Scientist: The target is a thioesterase domain-containing protein from Pseudomonadota, possibly just one domain of it.

Its sequence is: MNPQQMTGLEIMQAFAAGHFPKPGIAKTMPMEVETVEANRVVFAVTADERHTNPLGGVHGGFAATVLDSVTGCATHTALGAGESYGTIELNVKMSKAIPFNRTLRAEGKVINVSSRLVISEGSIRDADGTLYAYGTATCMILR

The starting minibinder is: SNLRPLTPEEREMYEAFVEIEERALAEVDGLIADGRTPEEERRDMKLVRPQVIEEIRGLKERLAA

The predicted pose of the binder on its target:
């Protein structure tokens, strides 16, 4: 398996299959990969007491981290072999307070690919489809 | 917790990622330095540069563990 010859989709699929060590951010912000396909990823995400803001609710940073992760991973699935990326803009809108200890689904989707930029969007929803947070990311393709 | 040693296959992957990221950093630095680079693109490259540097550092740290 040679990462320099693997597409971004193949790399993300290998990550989902457990071929890479689990990254630290997925341990501190509980996120598990459920779906990886071209231009789309889905994570199962759960906030817990470590993510408490000073007023006792789930910190907005949890939603922001999740949206950064799913938009970045979705972007990664659109890259060619030998390419990498960096996020240069993340916009986050929070529409509903995220509950503690309840698994939600975060979806990242590629919206547009140009020669140097990928625009992706992300959402965090429960099983009923209720929107908790939404975001967009602009990612720079690096060759 | 202590990080386990990488398997030989994982080590090969991480070494390849370092090469990819170092090539990306060279491209970023070249675009920043090139007077012909449009100003918006130069700004975006400056924003992404620290991310690339930290990714390289993390990969190398994992390889050295």

Where do they meet?

Colleague: The binder's first helix runs from the target's N-terminal region, around Pro3, Gln4 and Phe20, to its C-terminal Leu142 and Arg143. The second lies across target strands carrying Gly86 to Ile88 and Met140, beside loop residue Arg116. The structures and all effects on binding come from computation, not measurement.

Scientist: What does p.Ala16Gly do? That first-helix alanine rests on target Pro3.

Colleague: It is expected to enhance affinity, and the variant becomes the best design so far. Glycine only grazes target Pro3 and Gln4. Space here may be so tight that even a methyl group gets in the way.

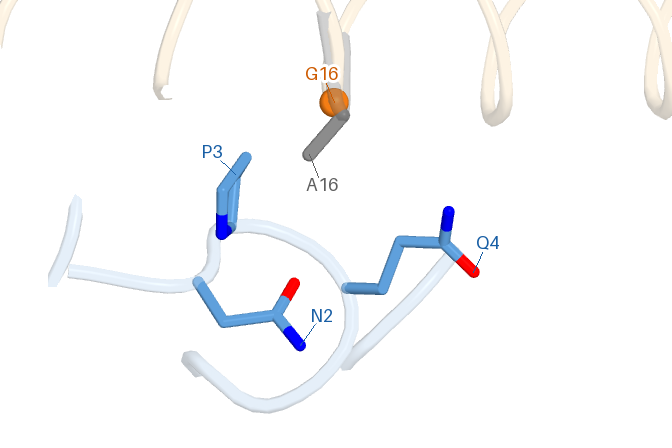
The p.Ala16Gly site near target Asn2, Pro3 and Gln4, with the old side chain gray, the new residue orange and target residues blue. Here and below, any dashes link polar atoms that lie close in one sampled model; the discussion ignores those that don't recur across predictions.

Scientist: Building each variant on the best design so far, what about p.Glu12Arg, where the glutamate just brushes target Met1?

Colleague: Predicted affinity is essentially unchanged, so Glu12 stays. Arginine hardly reaches target Pro3, and the position is probably too peripheral for its charge to matter.

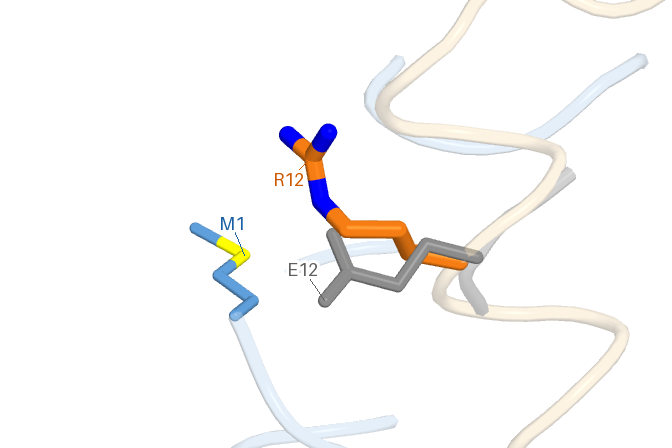
The p.Glu12Arg substitution beside target Met1.

Scientist: And p.Met13Ser/p.Gly16Trp? Binder Met13 lies against target Met1, Pro3 and Phe20, while Gly16 skims Pro3 and Gln4.

Colleague: The pair is expected to reduce affinity sharply and is dropped. No reliable binding arrangement emerges. Serine may give up hydrophobic contact and tryptophan may crowd the target, but their effects cannot be separated here.

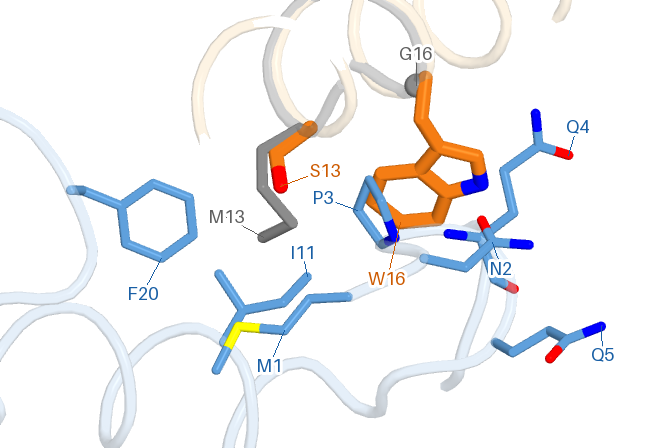
The p.Met13Ser/p.Gly16Trp variant overlaid on the earlier pose, near target Met1, Pro3, Gln4 and Phe20.

Scientist: In the second helix, Met45 contacts target Arg116, Met140 and Leu142. How does p.Met45Ser fare?

Colleague: It is expected to enhance affinity greatly and is carried forward. Serine itself scarcely meets target Met140, which now contacts binder Val48 instead of Asp44. Methionine may have been too bulky for the helix to settle against the strands. A residue can touch a lot and still fit poorly.

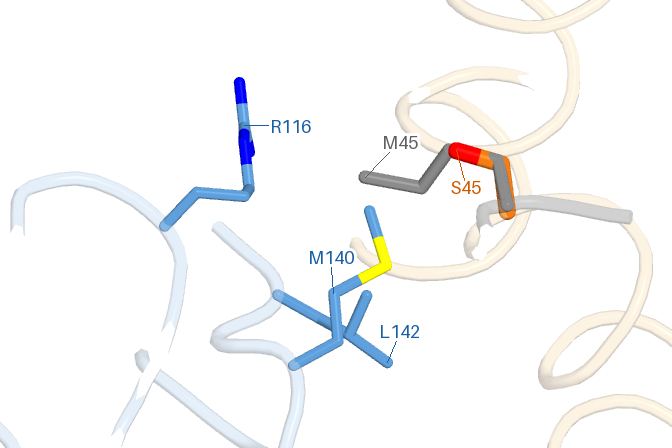
The p.Met45Ser substitution facing target Arg116, Met140 and Leu142.

Scientist: What about p.Gly16Arg/p.Glu27Gln? The glycine sits by target Pro3 and Gln4. The glutamate forms a salt bridge with target Arg116, leans on Arg143 and hydrogen-bonds to its backbone.

Colleague: A large reduction in affinity is expected, so neither is kept. The binder cannot be placed with confidence. Crowding at position 16, the loss of the salt bridge, or both could be responsible.

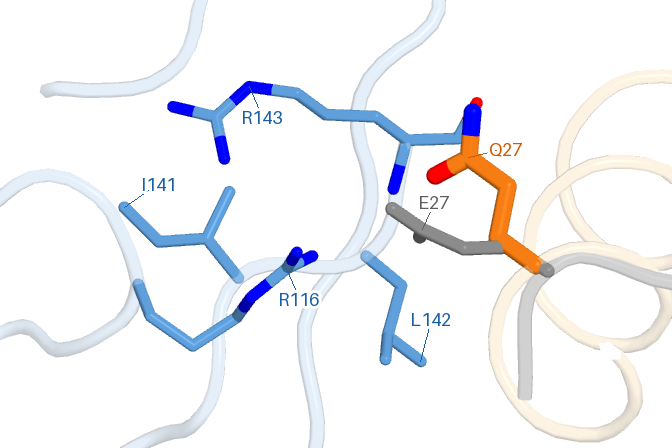
The p.Glu27Gln substitution, with the variant overlaid on the earlier pose, near target Arg116 and Arg143.

Scientist: And p.Glu27Gln alone, starting from those same contacts?

Colleague: Expected affinity holds about level, and Glu27 remains. Glutamine loses the salt bridge but keeps both the packing and the backbone hydrogen bond with target Arg143. The bridge therefore looks dispensable, which points to binder Arg16 as the main problem in the preceding pair.

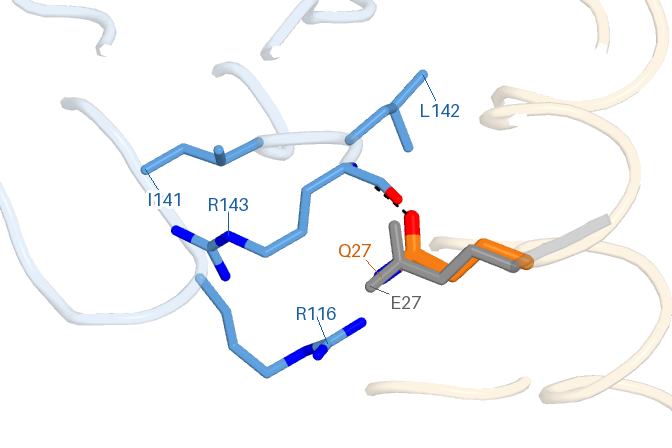
The p.Glu27Gln substitution beside target Arg116, Leu142 and Arg143.

Scientist: What happens with p.Gly16Phe, at the glycine bordering target Pro3 and Gln4?

Colleague: This substitution alone is expected to reduce affinity severely, so glycine stays. There is no trustworthy pose to inspect, but lack of room would fit everything seen here: glycine beats alanine, and variants carrying phenylalanine, tryptophan or arginine all fall far behind.

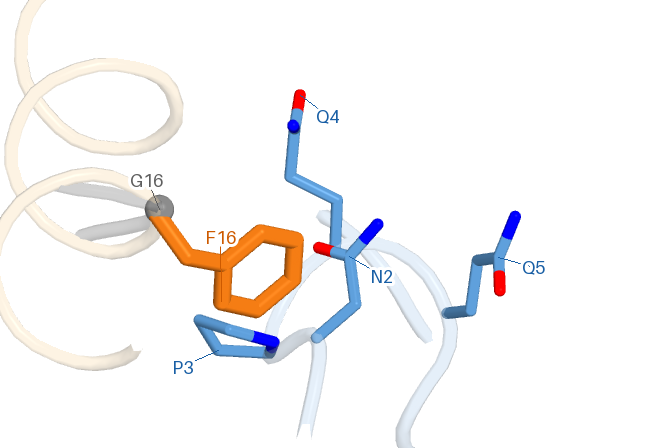
The p.Gly16Phe variant overlaid on the earlier pose, beside target Asn2 to Gln5.

Scientist: Consider p.Glu41Asp/p.Ser45Trp. Binder Glu41 lies against target Arg116 in a salt bridge, and Ser45 lightly touches target Met140.

Colleague: Together they are expected to reduce affinity greatly and are set aside. The binding geometry is uncertain. Tryptophan overfilling position 45 would agree with serine's advantage over methionine, though the shorter aspartate could also contribute.

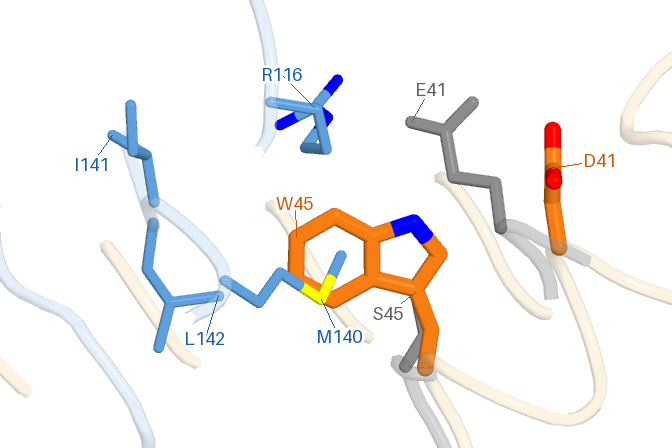
The p.Glu41Asp/p.Ser45Trp variant overlaid on the earlier pose, near target Arg116, Met140 and Leu142.

Scientist: Binder Val48 sits on target Gly86 and Met140. What does p.Val48Leu do?

Colleague: No appreciable change in affinity is predicted, and valine is retained. Leucine keeps those contacts and also reaches target Ile88 and Leu142. Either aliphatic side chain seems to suit this hydrophobic patch, and the extra reach brings no evident benefit.

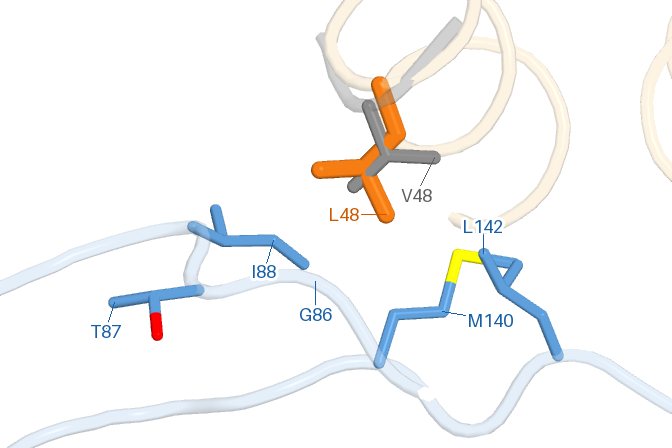
The p.Val48Leu substitution among target Gly86, Ile88, Met140 and Leu142.

Scientist: How about p.Glu27Asn/p.Arg62Lys? The glutamate engages target Arg116 and Arg143, while binder Arg62 has no stable target contact.

Colleague: Affinity is expected to stay much the same, so neither is adopted. Asparagine preserves the packing and backbone bond with target Arg143, and the lysine finds no lasting partner. Target Arg116 loses its bridges to binder positions 27 and 41 but pairs with binder Asp44, which may compensate.

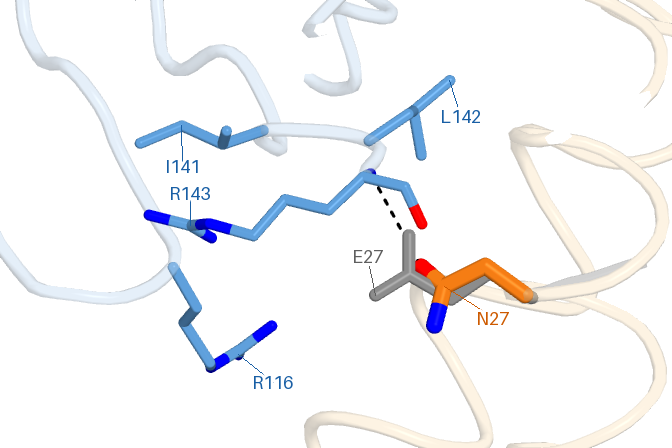
The p.Glu27Asn substitution near target Arg116, Leu142 and Arg143.

Scientist: And p.Glu19Pro/p.Glu55Lys? Binder Glu19 touches and hydrogen-bonds to target Gln4, whereas Glu55 makes no consistent contact.

Colleague: This pair is expected to enhance affinity, and both join the best design so far. Proline rests against target Gln4 without the hydrogen bond, while lysine bonds to target Ser84 and the Tyr85 backbone. Binder Glu10 also gains contact with target Phe20, and binder Val28 with target Leu142, though binder Arg23 loses its bond to Gln4. Lysine can donate hydrogen bonds where glutamate cannot, and proline may reshape the first helix, but neither can be credited alone.

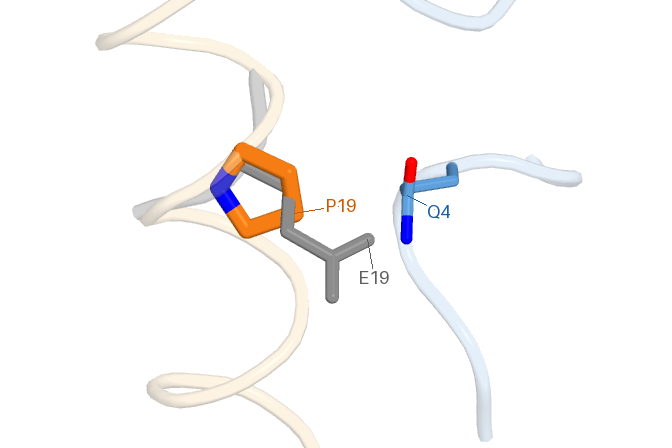
The p.Glu19Pro substitution beside target Gln4.

Scientist: Binder Met13 now contacts target Met1, Met6 and Phe20, and binder Glu40 has no regular partner there. What of p.Met13Trp/p.Glu40Gln?

Colleague: Predicted affinity hardly moves, and the pair is not kept. Tryptophan adds target Pro3, Ile11 and Phe15, while glutamine stays unengaged. Binder Glu9, Tyr14 and Phe17 lose contacts along target His19 to Pro21, so gains and losses may cancel.

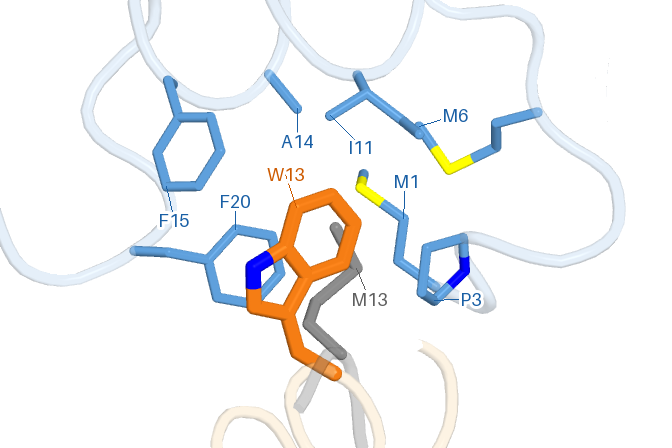
The p.Met13Trp substitution among target Met1, Met6, Ile11, Phe15 and Phe20.

Scientist: What about p.Glu10Val/p.Ile20Leu? The glutamate lies on target Phe20 and Pro21, the isoleucine on target Pro3, Gln4 and Gly82.

Colleague: That variant is expected to reduce affinity and is discarded. Valine retains only target Pro21, and leucine trades target Pro3 for Ser84. Binder Glu9 and Tyr14 also let go of target His19 and Pro21. A looser hold on the N-terminal region may explain it, with either substitution potentially responsible.

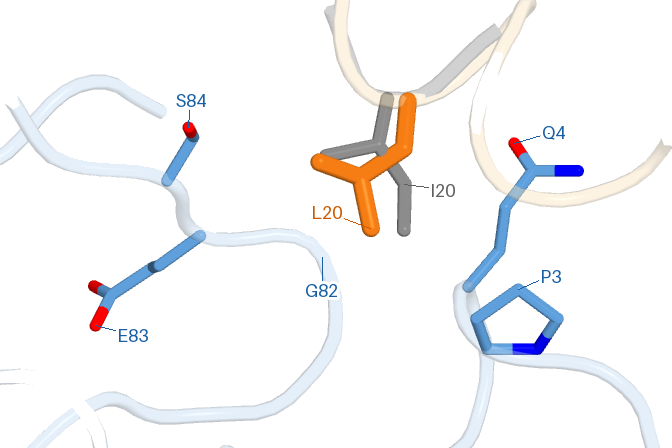
The p.Ile20Leu substitution near target Pro3, Gln4, Gly82 and Ser84.

Scientist: Binder Asp44 leans on target Ile88. How does p.Asp44Asn compare?

Colleague: It is predicted to be neutral for affinity, so aspartate stays. The similarly sized asparagine meets Ile88 too, suggesting that this contact needs no charge.

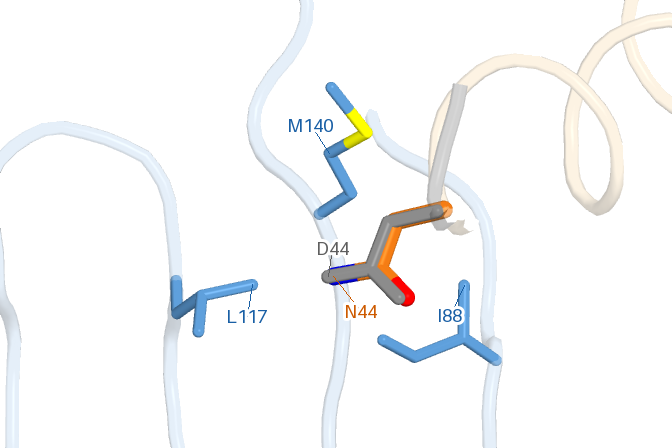
The p.Asp44Asn substitution beside target Ile88, Leu117 and Met140.

Scientist: And p.Ala24Thr, where the alanine faces and touches target Leu142?

Colleague: Reduced affinity is expected, and alanine is kept. Threonine contacts target Leu142 and Arg143, but binder Val28 comes off Leu142. The larger, branched side chain may prop the helix away, and it is also generally less comfortable in a helix.

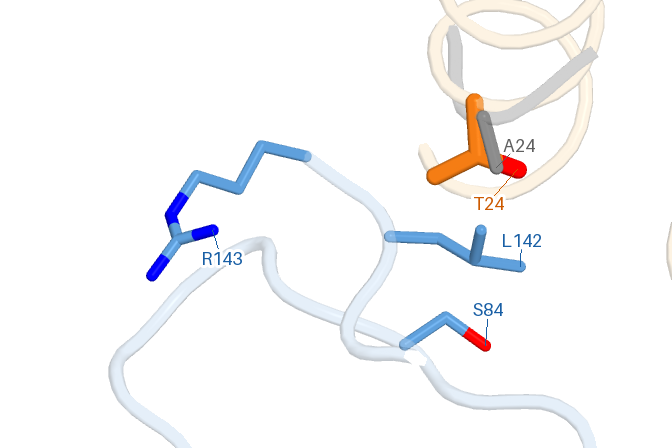
The p.Ala24Thr substitution near target Ser84, Leu142 and Arg143.

Scientist: What does p.Glu41Trp do, given that glutamate's packing and salt bridge with target Arg116?

Colleague: It leaves expected affinity about where it is, so Glu41 remains. Tryptophan lies against Arg116 without the bridge, and binder Lys55 loses its bond to target Ser84. Contact between an aromatic ring and arginine may compensate, or the bridge may simply contribute little.

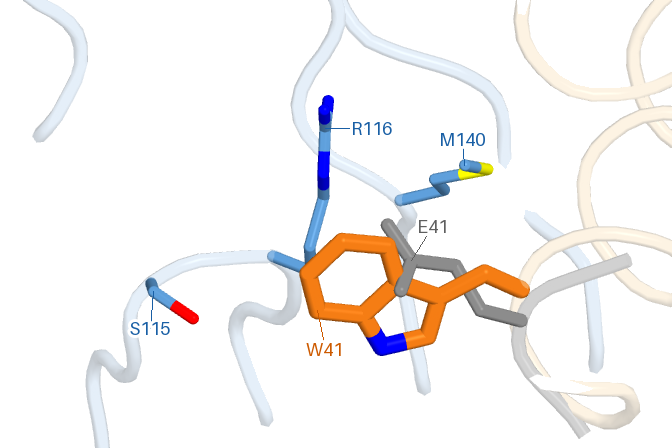
The p.Glu41Trp substitution beside target Ser115, Arg116 and Met140.

Scientist: Take p.Ile20Arg/p.Glu21Gly. The isoleucine contacts target Pro3, Gln4 and Gly82, and the glutamate hydrogen-bonds to target Ser84.

Colleague: The combination is expected to reduce affinity steeply and is rejected. With no dependable pose, the cause is uncertain. Arginine brings length and charge to a packed position, while glycine removes a hydrogen-bonding side chain and may loosen the helix.

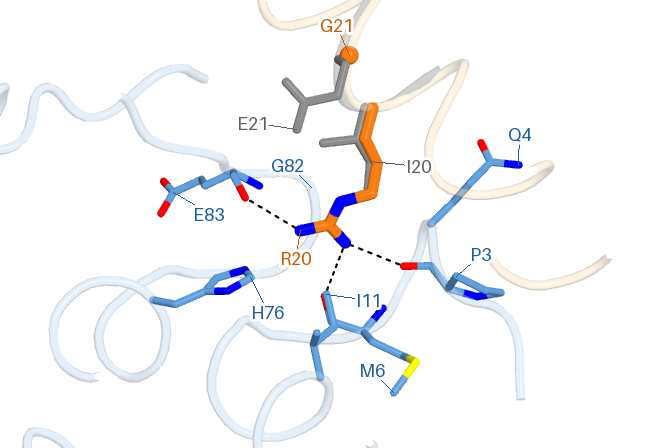
The p.Ile20Arg/p.Glu21Gly variant overlaid on the earlier pose, near target Pro3, Gln4, Gly82 and Glu83.

Scientist: And p.Glu21Gln/p.Glu27Arg? The first glutamate bonds to target Ser84, and the second engages target Arg116, Leu142 and Arg143.

Colleague: These are expected to reduce affinity, so both glutamates stay. Glutamine only brushes target Ser84, and arginine hardly meets target Arg143, leaving both hydrogen bonds broken. Repulsion from the target's arginines is plausible, but the change at binder position 21 could matter as well.

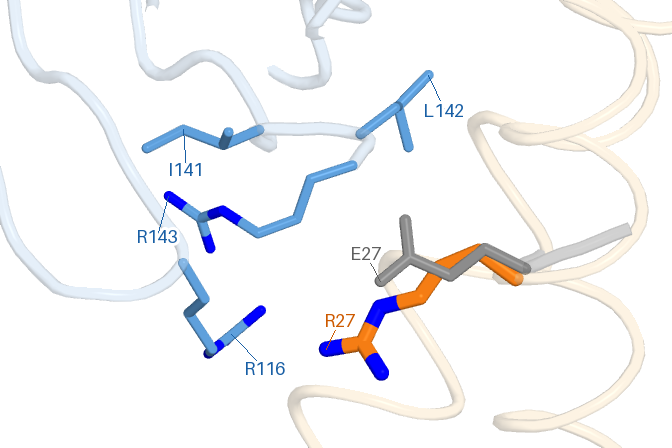
The p.Glu27Arg substitution near target Arg116, Leu142 and Arg143.

Scientist: What about p.Met13Phe, at the methionine touching target Met1, Met6 and Phe20?

Colleague: Similar affinity is predicted, and methionine is retained. Phenylalanine contacts target Pro3, Met6, Phe15 and Phe20, but binder Phe17 loses target Phe20 and binder Glu9 loses its bond to target His19. Like tryptophan, the ring seems to gain contacts at its neighbors' expense.

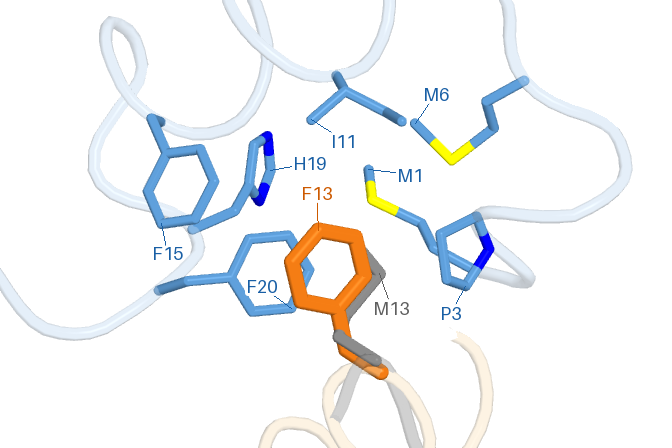
The p.Met13Phe substitution among target Pro3, Met6, Phe15 and Phe20.

Scientist: Which design ranks highest overall?

Colleague: The one carrying p.Ala16Gly/p.Glu19Pro/p.Met45Ser/p.Glu55Lys. Together these are expected to enhance affinity greatly over the start, and the interface is confidently predicted.

Its sequence is: SNLRPLTPEEREMYEGFVPIEERALAEVDGLIADGRTPEEERRDSKLVRPQVIEKIRGLKERLAA

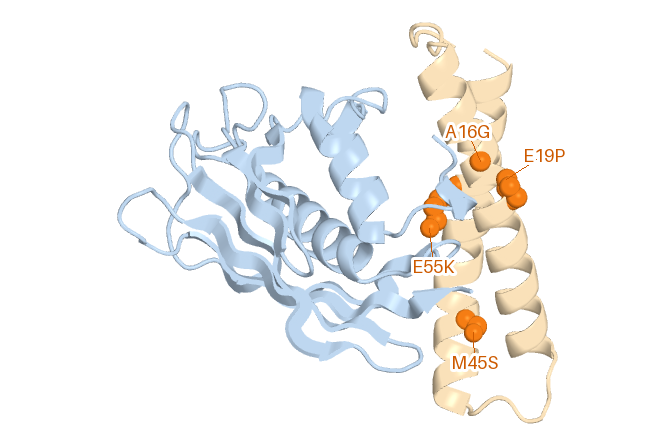
The whole complex, with the target pale blue, the binder pale orange and side chains that differ from the start as orange spheres.

Scientist: So what does this target want from a binder?

Colleague: The predictions favor hydrophobic contact in two areas. Binder Met13, Phe17 and Ile20 cover the target's N-terminal region, while binder Ala24, Val28, Leu47 and Val48 cover the strand surface around target Ile88, Met140 and Leu142. Aromatics at binder position 13 and leucine at 48 are tolerated without gain. Small residues are preferred where the surfaces seem closest: glycine at 16, alanine at 24 and serine at 45.

Hydrogen bonds complete the modelled interface. Binder Glu21 and Lys55 engage target Ser84, and binder Lys55, Gln51 and Glu27 reach the target backbone at Tyr85, Thr87 and Arg143, respectively. Lys55 has support only in combination with Pro19. Position 27 accepts an acid or an amide, and individual salt bridges to target Arg116 appear optional.

The predictions argue most strongly against bulk at binder positions 16 and 45, and also against threonine at 24. Less certainly, because the evidence comes from pairs, they discourage arginine at 20 or 27 and giving up the contacts of Glu10 or Glu21.